# How Does an Antibody Hold a Bacterial Thioesterase-Domain Protein?

What should a binder offer a surface that changes character every few residues? The target is a thioesterase domain-containing protein from Bacteria, and the site asks for several kinds of chemistry at once. Two strands expose greasy side chains, a short helix adds more, and between them lie small polar serines and a loop with polar and charged groups. Strand and loop backbones also have hydrogen-bonding groups that want partners. Grease must meet grease here, without leaving the polar groups unsatisfied.

Target sequence: MSETNNLMETLGITFTHLSSGKVEAVMPVTKSVCQPFGILHGGATIALAESVAGQGSLFLCTQDEKPAGTQVSCNHLSAVKEGDTVHATGTILHLGKTTHLWNIDITTSGGRLVSSVRVLNTILK

The binder is an antibody Fv, a heavy-chain and a light-chain variable domain, each numbered sequentially from its first residue.

Starting design: VH: EVQLVESGGGLVQPGGSLRLSCAASGFTDDVYWMHWVRQAPGKGLEWVASIIPEFDYTSYADSVKGRFTISADTSKNTAYLQMNSLRAEDTAVYYCAREYTGPGVLSPNTLGYWGQGTLVTVSS VL: DIQMTQSPSSLSASVGDRVTITCRASQSISSYLAWYQQKPGKAPKLLIYSASNLQSGVPSRFSGSRSGTDFTLTISSLQPEDFATYYCQQAYRYPLTFGQGTKVEIK

In silico complex, binder last:
């Protein structure tokens, strides 16, 4: 397969668990996802969380439904240095016909909480 | 040990109704799809309806919309399929099935667990 | 709806043969495809999920692969217990849809 240009591949996001209502993913903390001084960029963390919620919602949708992130709330709670890997655990909190609400906790490999994220997906037809 | 047991099948006249039950045991997940899949005699598999019980979140095949209603009682770990306005083409073995949700699984909407089925015959 | 076209409808084979069954999706489903085995009078049994991952307890002679929208189930050396009907199923979008099945018979 030729090279693919999408944000998840660019950031190195890999899904490690996909079931209805629970999604897990990892993202290596490489130089490309850090701010200039070697600390994981909070925006990259949010991109990881949105990727988790988007993928989770997609498998709950019909072919005519498209999940779109319409709100993200994130608390960044600790710094992560280049060389670590962050782990996202997404769980569904609300599953309706027009909205899905996901909770995503992002931790270091050692289990330290990095960010606490809520993502609201609106289900478009 | 995980188990799914269907009941409620039988012989019914066209236009009649039946209610199928699927009792689940040995499962620990709070959020999961439970499915009904049917197989007409000598034919292939056809998805019928699904529910995520915690949210009463349902989906139906076009062939059964408006006639079948899927529901669940989480306190009994049981899903139901209410089948109304039955037709000859609804004759099938009805299986309940549940998605596989072990740690590290990368297989959403995959039917990992199946009951042994209950036969519904719609005939004059 | 995503149509799953399975071929062949049936095949005859001998113990020890390599058997290949194909399934084509009418649109991209990424790798979200499952394979099931069903013996007469029994419920289907999951063999492969996500196109190529063997379910626990499934013998290693079974394998799955993907090329675009074409999916293949391979049995490398057919055993007596493998005579059954095989179904593919896309697990990408509702409505969930199955191929029509491939009956593998002893010759």
């Amino acid at each position: 397969m030729s090279e693919t240009n999408n944000l998840m591949e660019t950031l190195g996001i890999t899904f490690t668990h996909l079931s209805s209502g629970k999604v897990e993913a990892v993202m290596p903390v490489t130089k490309s996802v850090c701010q200039p001084f070697g600390i994981l960029h909070g925006g990259a963390t949010i991109a990881l969380a949105e990727s988790v919620a988007g993928q989770g919602s997609l498998f709950l949708c019909t072919q005519d439904e498209k999940p779109a992130g319409t709100q993200v709330s994130c608390n960044h709670l600790s710094a992560v240095k280049e060389g670590d890997t962050v782990h996202a655990t997404g769980t569904i909190l609300h599953l309706g016909k027009t909205t899905h609400l996901w909770n995503i906790d992002i931790t270091t490999s050692g289990g330290r909480l990095v960010s606490s994220v809520r993502v609201l997906n609106t289900i478009l037809k | 040990e995980v188990q799914l047991v269907e009941s409620g099948g039988g012989l019914v006249q066209p236009g009649g109704s039946l209610r199928l039950s699927c009792a689940a045991s040995g499962f620990t997940d709070d959020v999961y799809w439970m499915h009904w899949v049917r197989q007409a005699p000598g034919k292939g598999l056809e998805w019928v309806a699904s529910i995520i019980p915690e949210f009463d979140y349902t989906s139906y095949a076009d062939s059964v919309k408006g006639r079948f209603t899927i529901s669940a009682d989480t306190s009994k770990n049981t899903a139901y399929l209410q089948m109304n306005s039955l037709r000859a083409e609804d004759t099938a073995v009805y299986y309940c099935a549940r998605e596989y949700t072990g740690p590290g699984v990368l297989s959403p909407n995959t039917l990992g667990y199946w009951g042994q089925g209950t036969l519904v015959t719609v005939s004059s | 709806d995503i149509q799953m076209t399975q071929s062949p409808s049936s095949l005859s084979a001998s113990v020890g043969d390599r058997v290949t069954i194909t399934c084509r999706a009418s649109q991209s489903i990424s790798s979200y495809l499952a394979w099931y085995q069903q013996k007469p009078g029994k419920a289907p049994k999951l063999l492969i999920y996500s196109a190529s991952n063997l379910q626990s307890g499934v013998p290693s002679r079974f394998s799955g692969s993907r090329s675009g929208t074409d999916f293949t189930l391979t049995i490398s050396s057919l055993q007596p217990e493998d005579f059954a009907t095989y179904y593919c199923q896309q697990a990408y979008r509702y409505p969930l849809t199955f191929g029509q099945g491939t009956k593998v018979e002893i010759k």

On the target, F15 to L18 form one strand, S19 to G21 follow it, I92 to L95 lie in another strand, L58 to L60 are helical, and C61 to E65 make the loop. Every structure and every effect on binding described here is a computer estimate, and no experiment has tested any of them.

## CDR-H3 along the F15 to L18 strand

What happens if heavy-chain CDR-H3 takes E99→N, L106→W and P108→V, while light-chain CDR-L3 takes Y92→W? The result is a large predicted loss, and the baseline stays. In the baseline, heavy-chain E99 hydrogen-bonds to target S20, L106 covers F15 through L18, P108 rests on L18, S19 and F59, and light-chain Y92 sits on L58. The model finds no trustworthy placement for the variant, so its new contacts can't be read. Tryptophan's much greater bulk may be hard to fit at 106, but four swaps came together and none can be singled out.

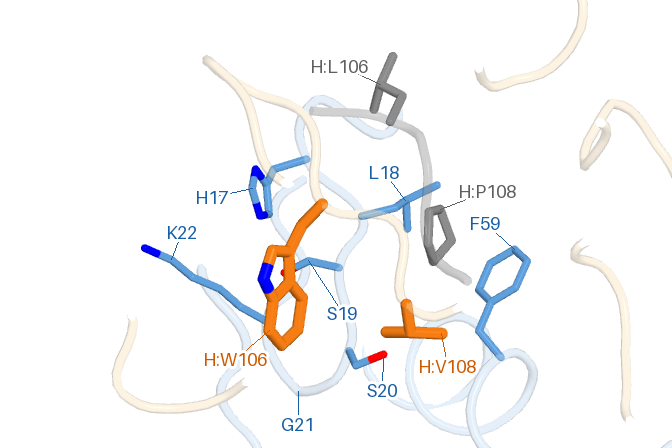
Heavy-chain L106→W and P108→V, with the variant laid onto the earlier design's pose: old side chains gray, new ones orange, and target residues H17, L18, S19, S20, G21, K22 and F59 blue. The close-ups each come from a single predicted structure, whose polar contacts are dashed; some don't hold up in repeat predictions, and the text doesn't count them.

Can CDR-H2 give up an aromatic residue while CDR-H3 changes too? This step combines heavy-chain Y57→V with P103→Q, V105→T and S107→I. It brings a predicted loss, so the baseline is kept. Y57 had reached the backbone of target L60 with a hydrogen bond and covered L95, G96 and K97. V57 lands on N6 and M8 instead, because the whole binder is modelled in a different pose. The backbone pairings of V105 and S107 with L18 disappear as well. Valine has no polar group with which to replace tyrosine's hydrogen bond, which may contribute.

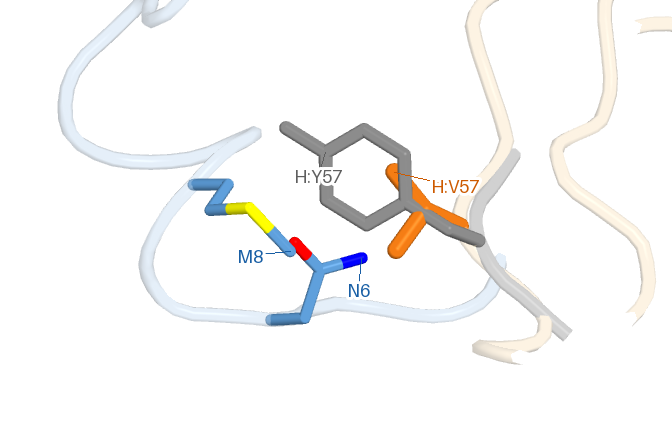
Heavy-chain Y57→V, with the old binder laid onto the new pose, beside target N6 and M8.

## CDR-H2, CDR-H3 and CDR-L3 together

What if position 57 becomes histidine instead? Here heavy-chain Y57→H joins G102→E and V105→S in CDR-H3, and Y94→P in light-chain CDR-L3. The step earns a large predicted gain, and all four swaps enter the baseline. H57 keeps only L95, E102 merely grazes H17, and S105 holds its backbone pairing with L18 but loses the one to H17. P94 trades T62 for C61 and keeps its backbone pairing with Q63. Nearby, light-chain R93 now hydrogen-bonds to the backbone of C61, and I2 meets Q63. These light-chain additions may help, but the contacts don't show which swap matters most.

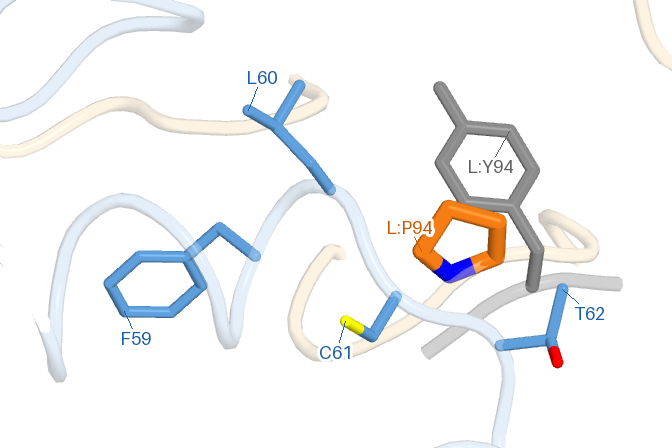
Light-chain Y94→P beside target F59, L60, C61 and T62.

Is isoleucine a fair stand-in for leucine? The test pairs heavy-chain L106→I with V31→I in CDR-H1, N109→Y in CDR-H3 and light-chain P94→T. A large predicted loss follows, and the baseline doesn't move. I31 settles on S20, and Y109 keeps the hydrogen bond to the backbone of F59 while adding contact with its side chain. But I106 only brushes the strand that L106 had covered, and T94 loses the backbone pairing with Q63. Isoleucine is as greasy as leucine but branches closer to the backbone, so shape may matter at 106; the other swaps leave that open.

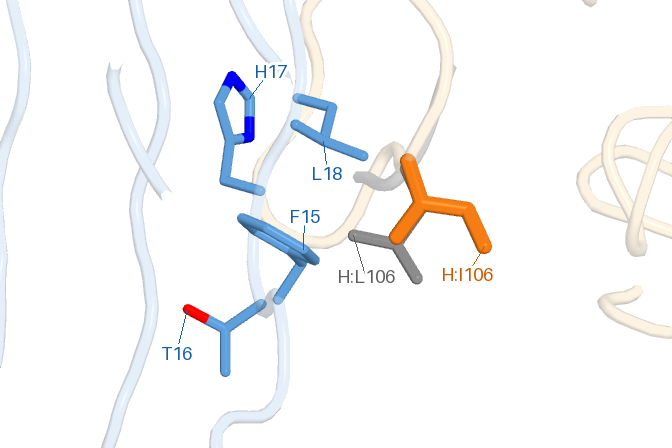
Heavy-chain L106→I beside target F15, T16, H17 and L18.

## The S20 corner and the C61 to E65 loop

Should a large aromatic residue sit over a small serine? Heavy-chain W33→S in CDR-H1 is tried with E54→K in CDR-H2. Together they give a predicted gain, and both are carried forward. W33 had hydrogen-bonded to target S20, while S33 makes only light contact there. Residue 54 has no lasting target contact either way. The one addition is E99 reaching S19. Perhaps the smaller serine leaves its neighbors more room, but the contacts alone don't explain the improvement.

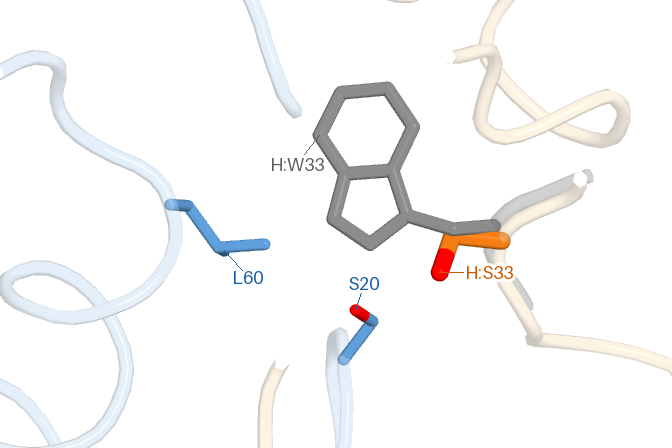
Heavy-chain W33→S beside target S20 and L60.

Can tyrosine do arginine's work beside the loop? Light-chain R93→Y is combined with heavy-chain L106→F. The pair produces a predicted loss, leaving the baseline as it was. R93 had hydrogen-bonded to the backbone of C61, T62 and E65 while touching L58 and Q63; Y93 keeps only Q63. F106 still covers F15, T16 and H17 but gives up L18. Light-chain I2 also lets go of Q63, and heavy-chain N109 loses its bond to the backbone of F59. Arginine has more polar groups than tyrosine, which may be why one side chain could serve several partners.

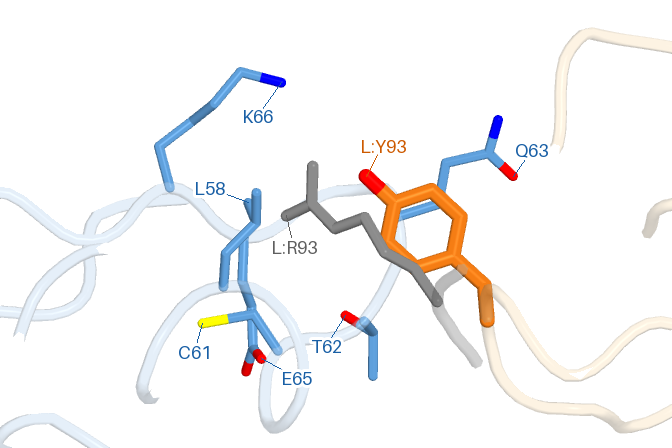
Light-chain R93→Y beside target L58, C61, T62, Q63, E65 and K66.

## CDR-H2 over the I92 to L95 strand

What does the phenylalanine at heavy-chain 55 contribute? F55→T is made along with P103→Y, G104→S and P108→L in CDR-H3. This is a large predicted loss, so the baseline remains. F55 had covered I92, L93, H94 and L95, while T55 reaches only I92 and L95. L108 actually gains ground, touching S19 and S20 and pairing its backbone with L18, and Y103 stays a light contact. S104 loses the backbone hydrogen bond to H17, though neighboring S105 makes one. Threonine is smaller and more polar than phenylalanine, a plausible but unisolated cause.

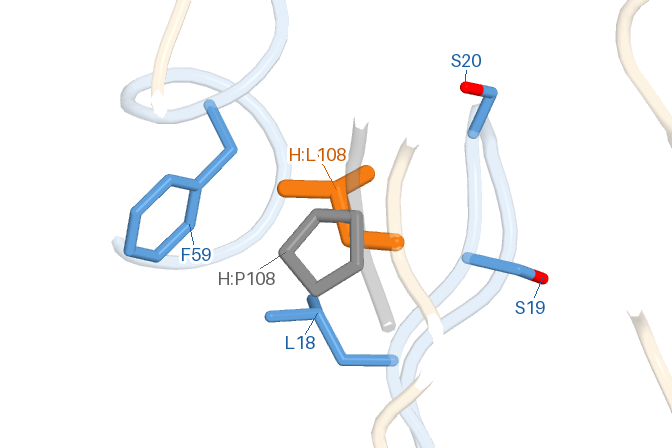
Heavy-chain P108→L beside target L18, S19, S20 and F59.

And if position 55 is cut back to alanine? Heavy-chain F55→A comes with G104→I, S107→N and N109→D. The model again predicts a large loss, and nothing is carried forward. The baseline's F55 contacts, the backbone bonds of G104 to H17 and S107 to L18, and N109's bond to the backbone of F59 all lack a reliable counterpart, since the variant's placement is uncertain. Alanine offers far less greasy surface than phenylalanine, but that is only one candidate among four swaps.

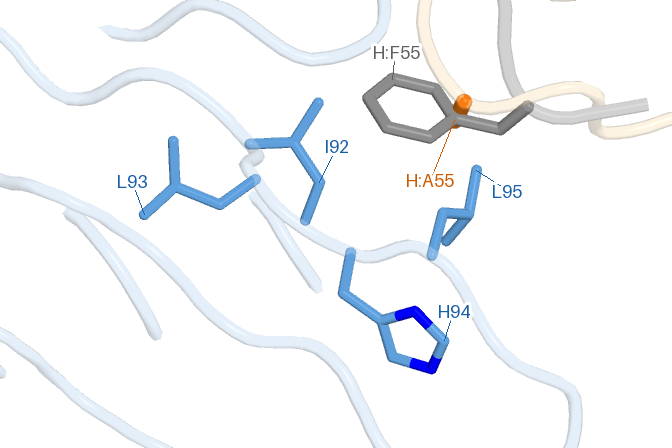
Heavy-chain F55→A beside target I92, L93, H94 and L95.

Would a larger greasy residue at 55, plus a new charge nearby, do better? Heavy-chain F55→L is joined by V31→R in CDR-H1. The answer is a predicted loss, and the baseline holds. R31 is busy: it rests on T91 and hydrogen-bonds to the backbone of I92, where V31 had only grazed S20 and G21. L55, however, touches L95 alone. Leucine is greasy but lacks phenylalanine's broad aromatic ring, so the lost coverage may outweigh arginine's new contacts.

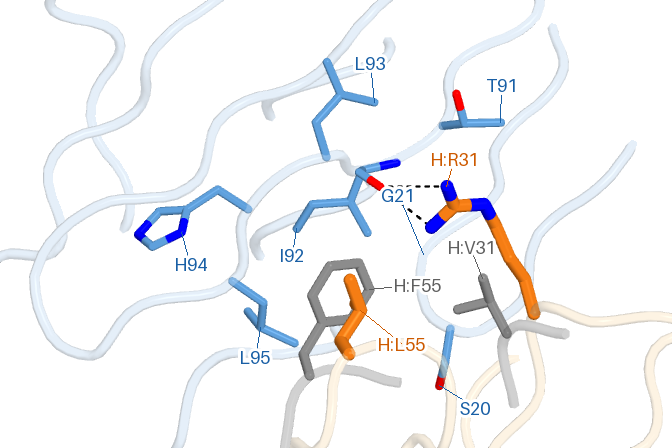
Heavy-chain F55→L and V31→R beside target S20, G21, T91, I92, L93, H94 and L95.

Does isoleucine fare differently at 55? It is tried as heavy-chain F55→I with light-chain Y32→M in CDR-L1. The outcome is a large predicted loss, and the baseline is unchanged. I55 keeps I92 and L95 but misses L93 and H94. M32 keeps F59 and loses L18. V31 and P108 pick up contact with G21 and S19, and the backbone bond to H17 passes from G104 to S105. Both swaps replace an aromatic ring with a narrower chain, which may explain the reduced coverage.

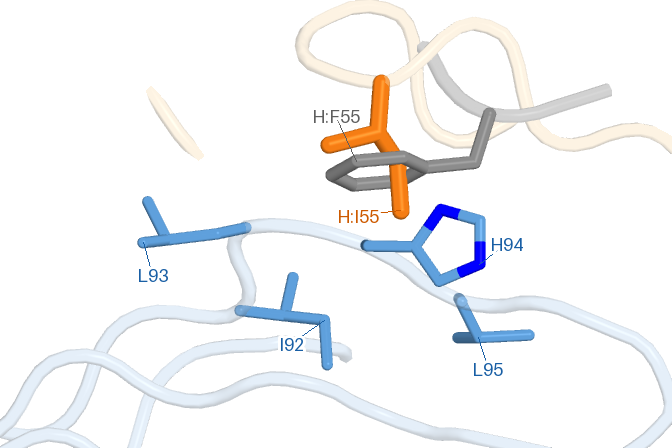
Heavy-chain F55→I beside target I92, L93, H94 and L95.

## CDR-H1 near S20 and G21

How much does the edge at heavy-chain 31 care about size? V31→L is tested with light-chain A91→V in CDR-L3. There is no clear predicted change, so the baseline stays. L31 makes firmer contact with G21 than V31 did, while light-chain residue 91 only skims F59 before and after. Both swaps add a little greasy bulk at places of light contact, which fits a small effect.

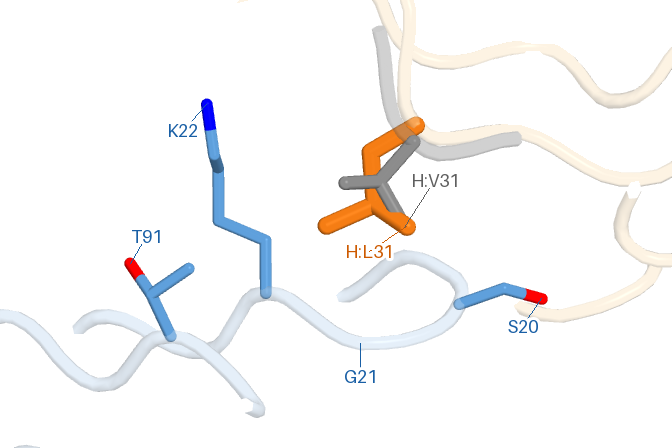
Heavy-chain V31→L beside target S20, G21, K22 and T91.

Could asparagine restore a hydrogen bond to S20? Heavy-chain S33→N arrives with I52→T in CDR-H2 and E99→P and G104→A in CDR-H3. The set suffers a large predicted loss and is not kept. N33 does bond to S20, yet P99 loses every lasting contact that E99 had with S19 and S20. T52 only grazes S20, which I52 had covered, and A104 drops the backbone bond to H17. F55 also loses L93 and H94. Proline's side chain has neither charge nor polar group, so it can't replace glutamate's hydrogen bonds, a likely part of the loss.

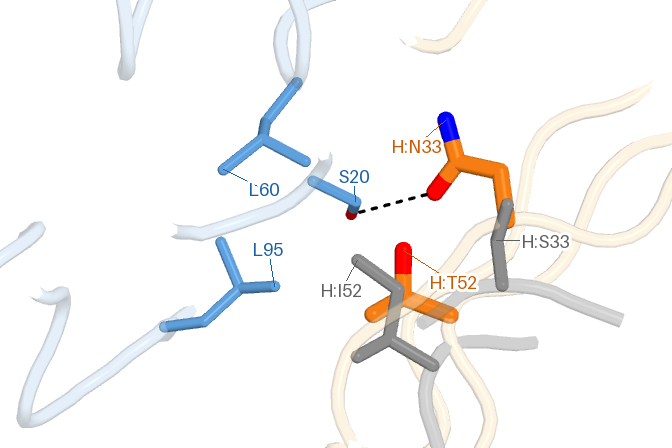
Heavy-chain I52→T and S33→N beside target S20, L60 and L95.

## CDR-H3 at L18 and F59, CDR-H2 at L95

Can proline take over at heavy-chain 106? L106→P is grouped with P108→A, H57→Y and T58→I. A predicted loss results, and the baseline continues. Y57 regains the hydrogen bond to the backbone of L60, I58 makes a backbone bond to K97, and A108 pairs with the backbone of L18 while touching S19 and F59. Against those additions, P106 barely meets L18 and leaves F15, T16 and H17. Proline's compact ring reaches less far than leucine, perhaps too little here.

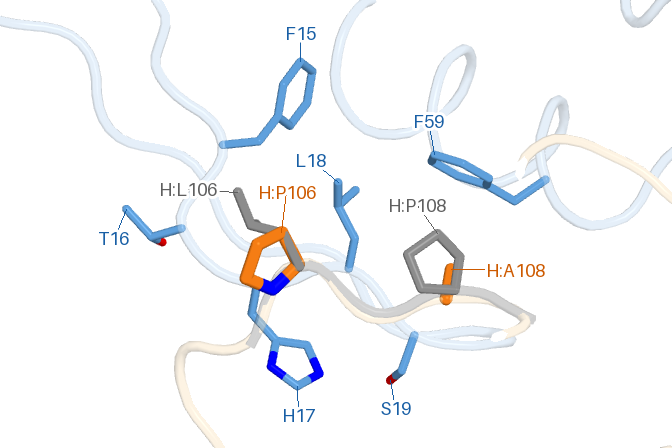
Heavy-chain P108→A and L106→P beside target F15, T16, H17, L18, S19 and F59.

Is the picture the same with fewer companions? Heavy-chain L106→P now comes only with light-chain P94→L. It is again a predicted loss, and the baseline stands. P106 lightly touches the strand from F15 to L18 rather than covering it. L94 looks productive, pairing its backbone with C61 and Q63 and touching T62, and light-chain Q27 bonds to Q63. The thinner greasy contact at 106 is a reasonable suspect, though P94→L could also contribute.

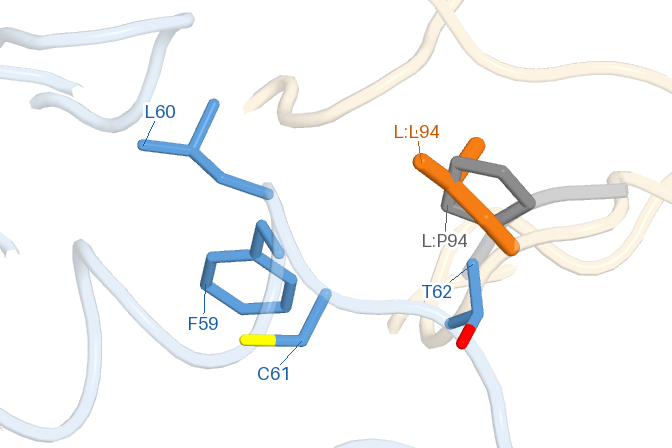
Light-chain P94→L beside target F59, L60, C61 and T62.

What if H57→Y and P108→A are made without touching L106? These two heavy-chain swaps leave the prediction about level, neither gain nor loss, and the baseline is retained. Y57 bonds to the backbone of L60 and touches L95 and K97; A108 adds S19 and a backbone pairing with L18. Light-chain Y92 loses F59, which may offset them. This also sheds light on the earlier four-swap set: its loss probably owes more to L106→P, T58→I or both.

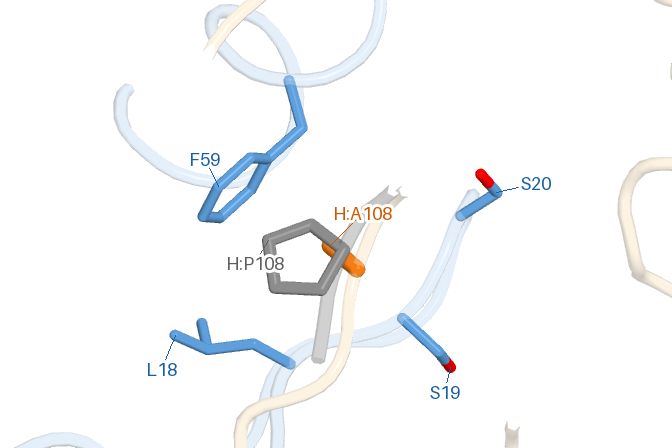
Heavy-chain P108→A beside target L18, S19, S20 and F59.

## CDR-H3 beside CDR-L3

Can backbone pairing make up for lost grease? Heavy-chain L106→T is made with E99→T and S107→Y, plus light-chain Y92→W. The prediction is a large loss, and the baseline remains. T106 pairs its backbone with L18 and S19 but no longer covers the strand with its side chain. T99 has no lasting contact, while Y107 and W92 keep their predecessors' main contacts. Threonine lacks leucine's greasy reach and glutamate's charge, so both threonines are suspects.

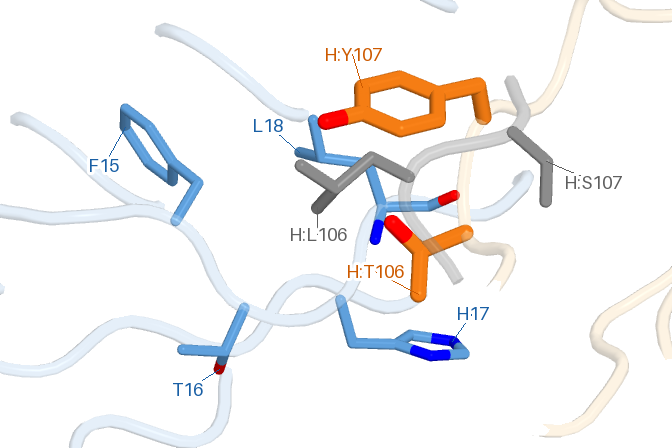
Heavy-chain L106→T and S107→Y beside target F15, T16, H17 and L18.

How tolerant is the light-chain edge? P94→E and P95→Y in CDR-L3 are joined by heavy-chain V31→N and Y100→F. The step shows no clear predicted change and isn't carried forward. E94 touches L60 and T62 and moves its backbone pairing from Q63 to C61, but it lies near target E65, which is also negative. Y95 keeps its backbone bond to Q63 and loses the side-chain contact. N31 and F100 remain light contacts. New touches and like-charge repulsion may roughly cancel.

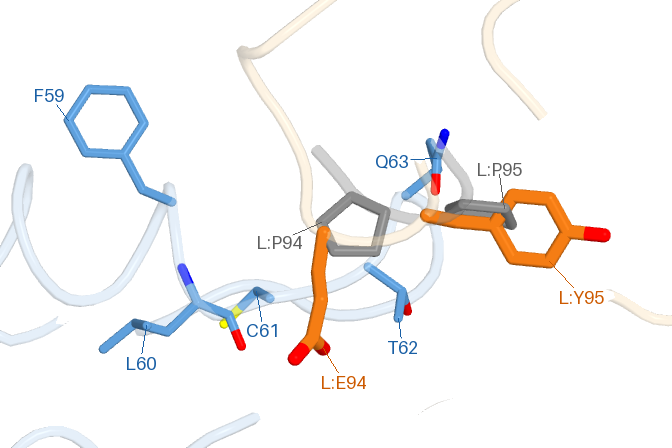
Light-chain P94→E and P95→Y beside target F59, L60, C61, T62 and Q63.

The overall best is therefore the baseline formed by W33→S and E54→K on top of Y57→H, G102→E, V105→S and light-chain Y94→P. It has a large predicted gain over the start.

Final design: VH: EVQLVESGGGLVQPGGSLRLSCAASGFTDDVYSMHWVRQAPGKGLEWVASIIPKFDHTSYADSVKGRFTISADTSKNTAYLQMNSLRAEDTAVYYCAREYTEPGSLSPNTLGYWGQGTLVTVSS VL: DIQMTQSPSSLSASVGDRVTITCRASQSISSYLAWYQQKPGKAPKLLIYSASNLQSGVPSRFSGSRSGTDFTLTISSLQPEDFATYYCQQAYRPPLTFGQGTKVEIK

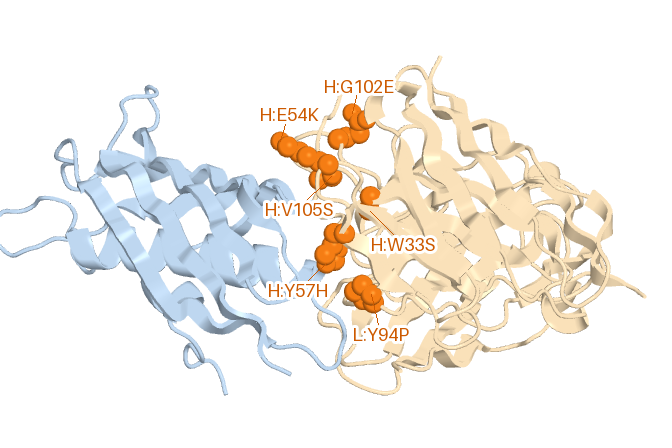
The whole final complex, with the target pale blue, the binder pale orange, and side chains that differ from the start shown as orange spheres.

## What this target wants from a binder

Which positions carry the interface? The predictions favor leucine at heavy-chain 106, greasy and long enough to cover F15 to L18: tryptophan, isoleucine, phenylalanine, proline and threonine all appear only in losing sets. They favor phenylalanine at 55 over I92 to L95, where threonine, alanine, leucine and isoleucine fare no better. At 99 they favor glutamate facing S19 and S20; asparagine, proline and threonine all come with large losses. Because every one of these swaps had company, the patterns are suggestive rather than proven.

On the light chain, the predictions favor arginine at 93, with its several bonds to the loop backbone, though its one replacement came with a change at 106. Proline at 94 belongs to the best design, but glutamate there was part of a neutral set. Small serine at heavy-chain 33 looks preferable to tryptophan, with the swap at 54 sharing the credit. Histidine and tyrosine at 57 seem interchangeable, and 31 tolerates leucine or asparagine. What to avoid, then, is trimming the greasy anchors or removing the acid by S20, even when new hydrogen bonds appear elsewhere.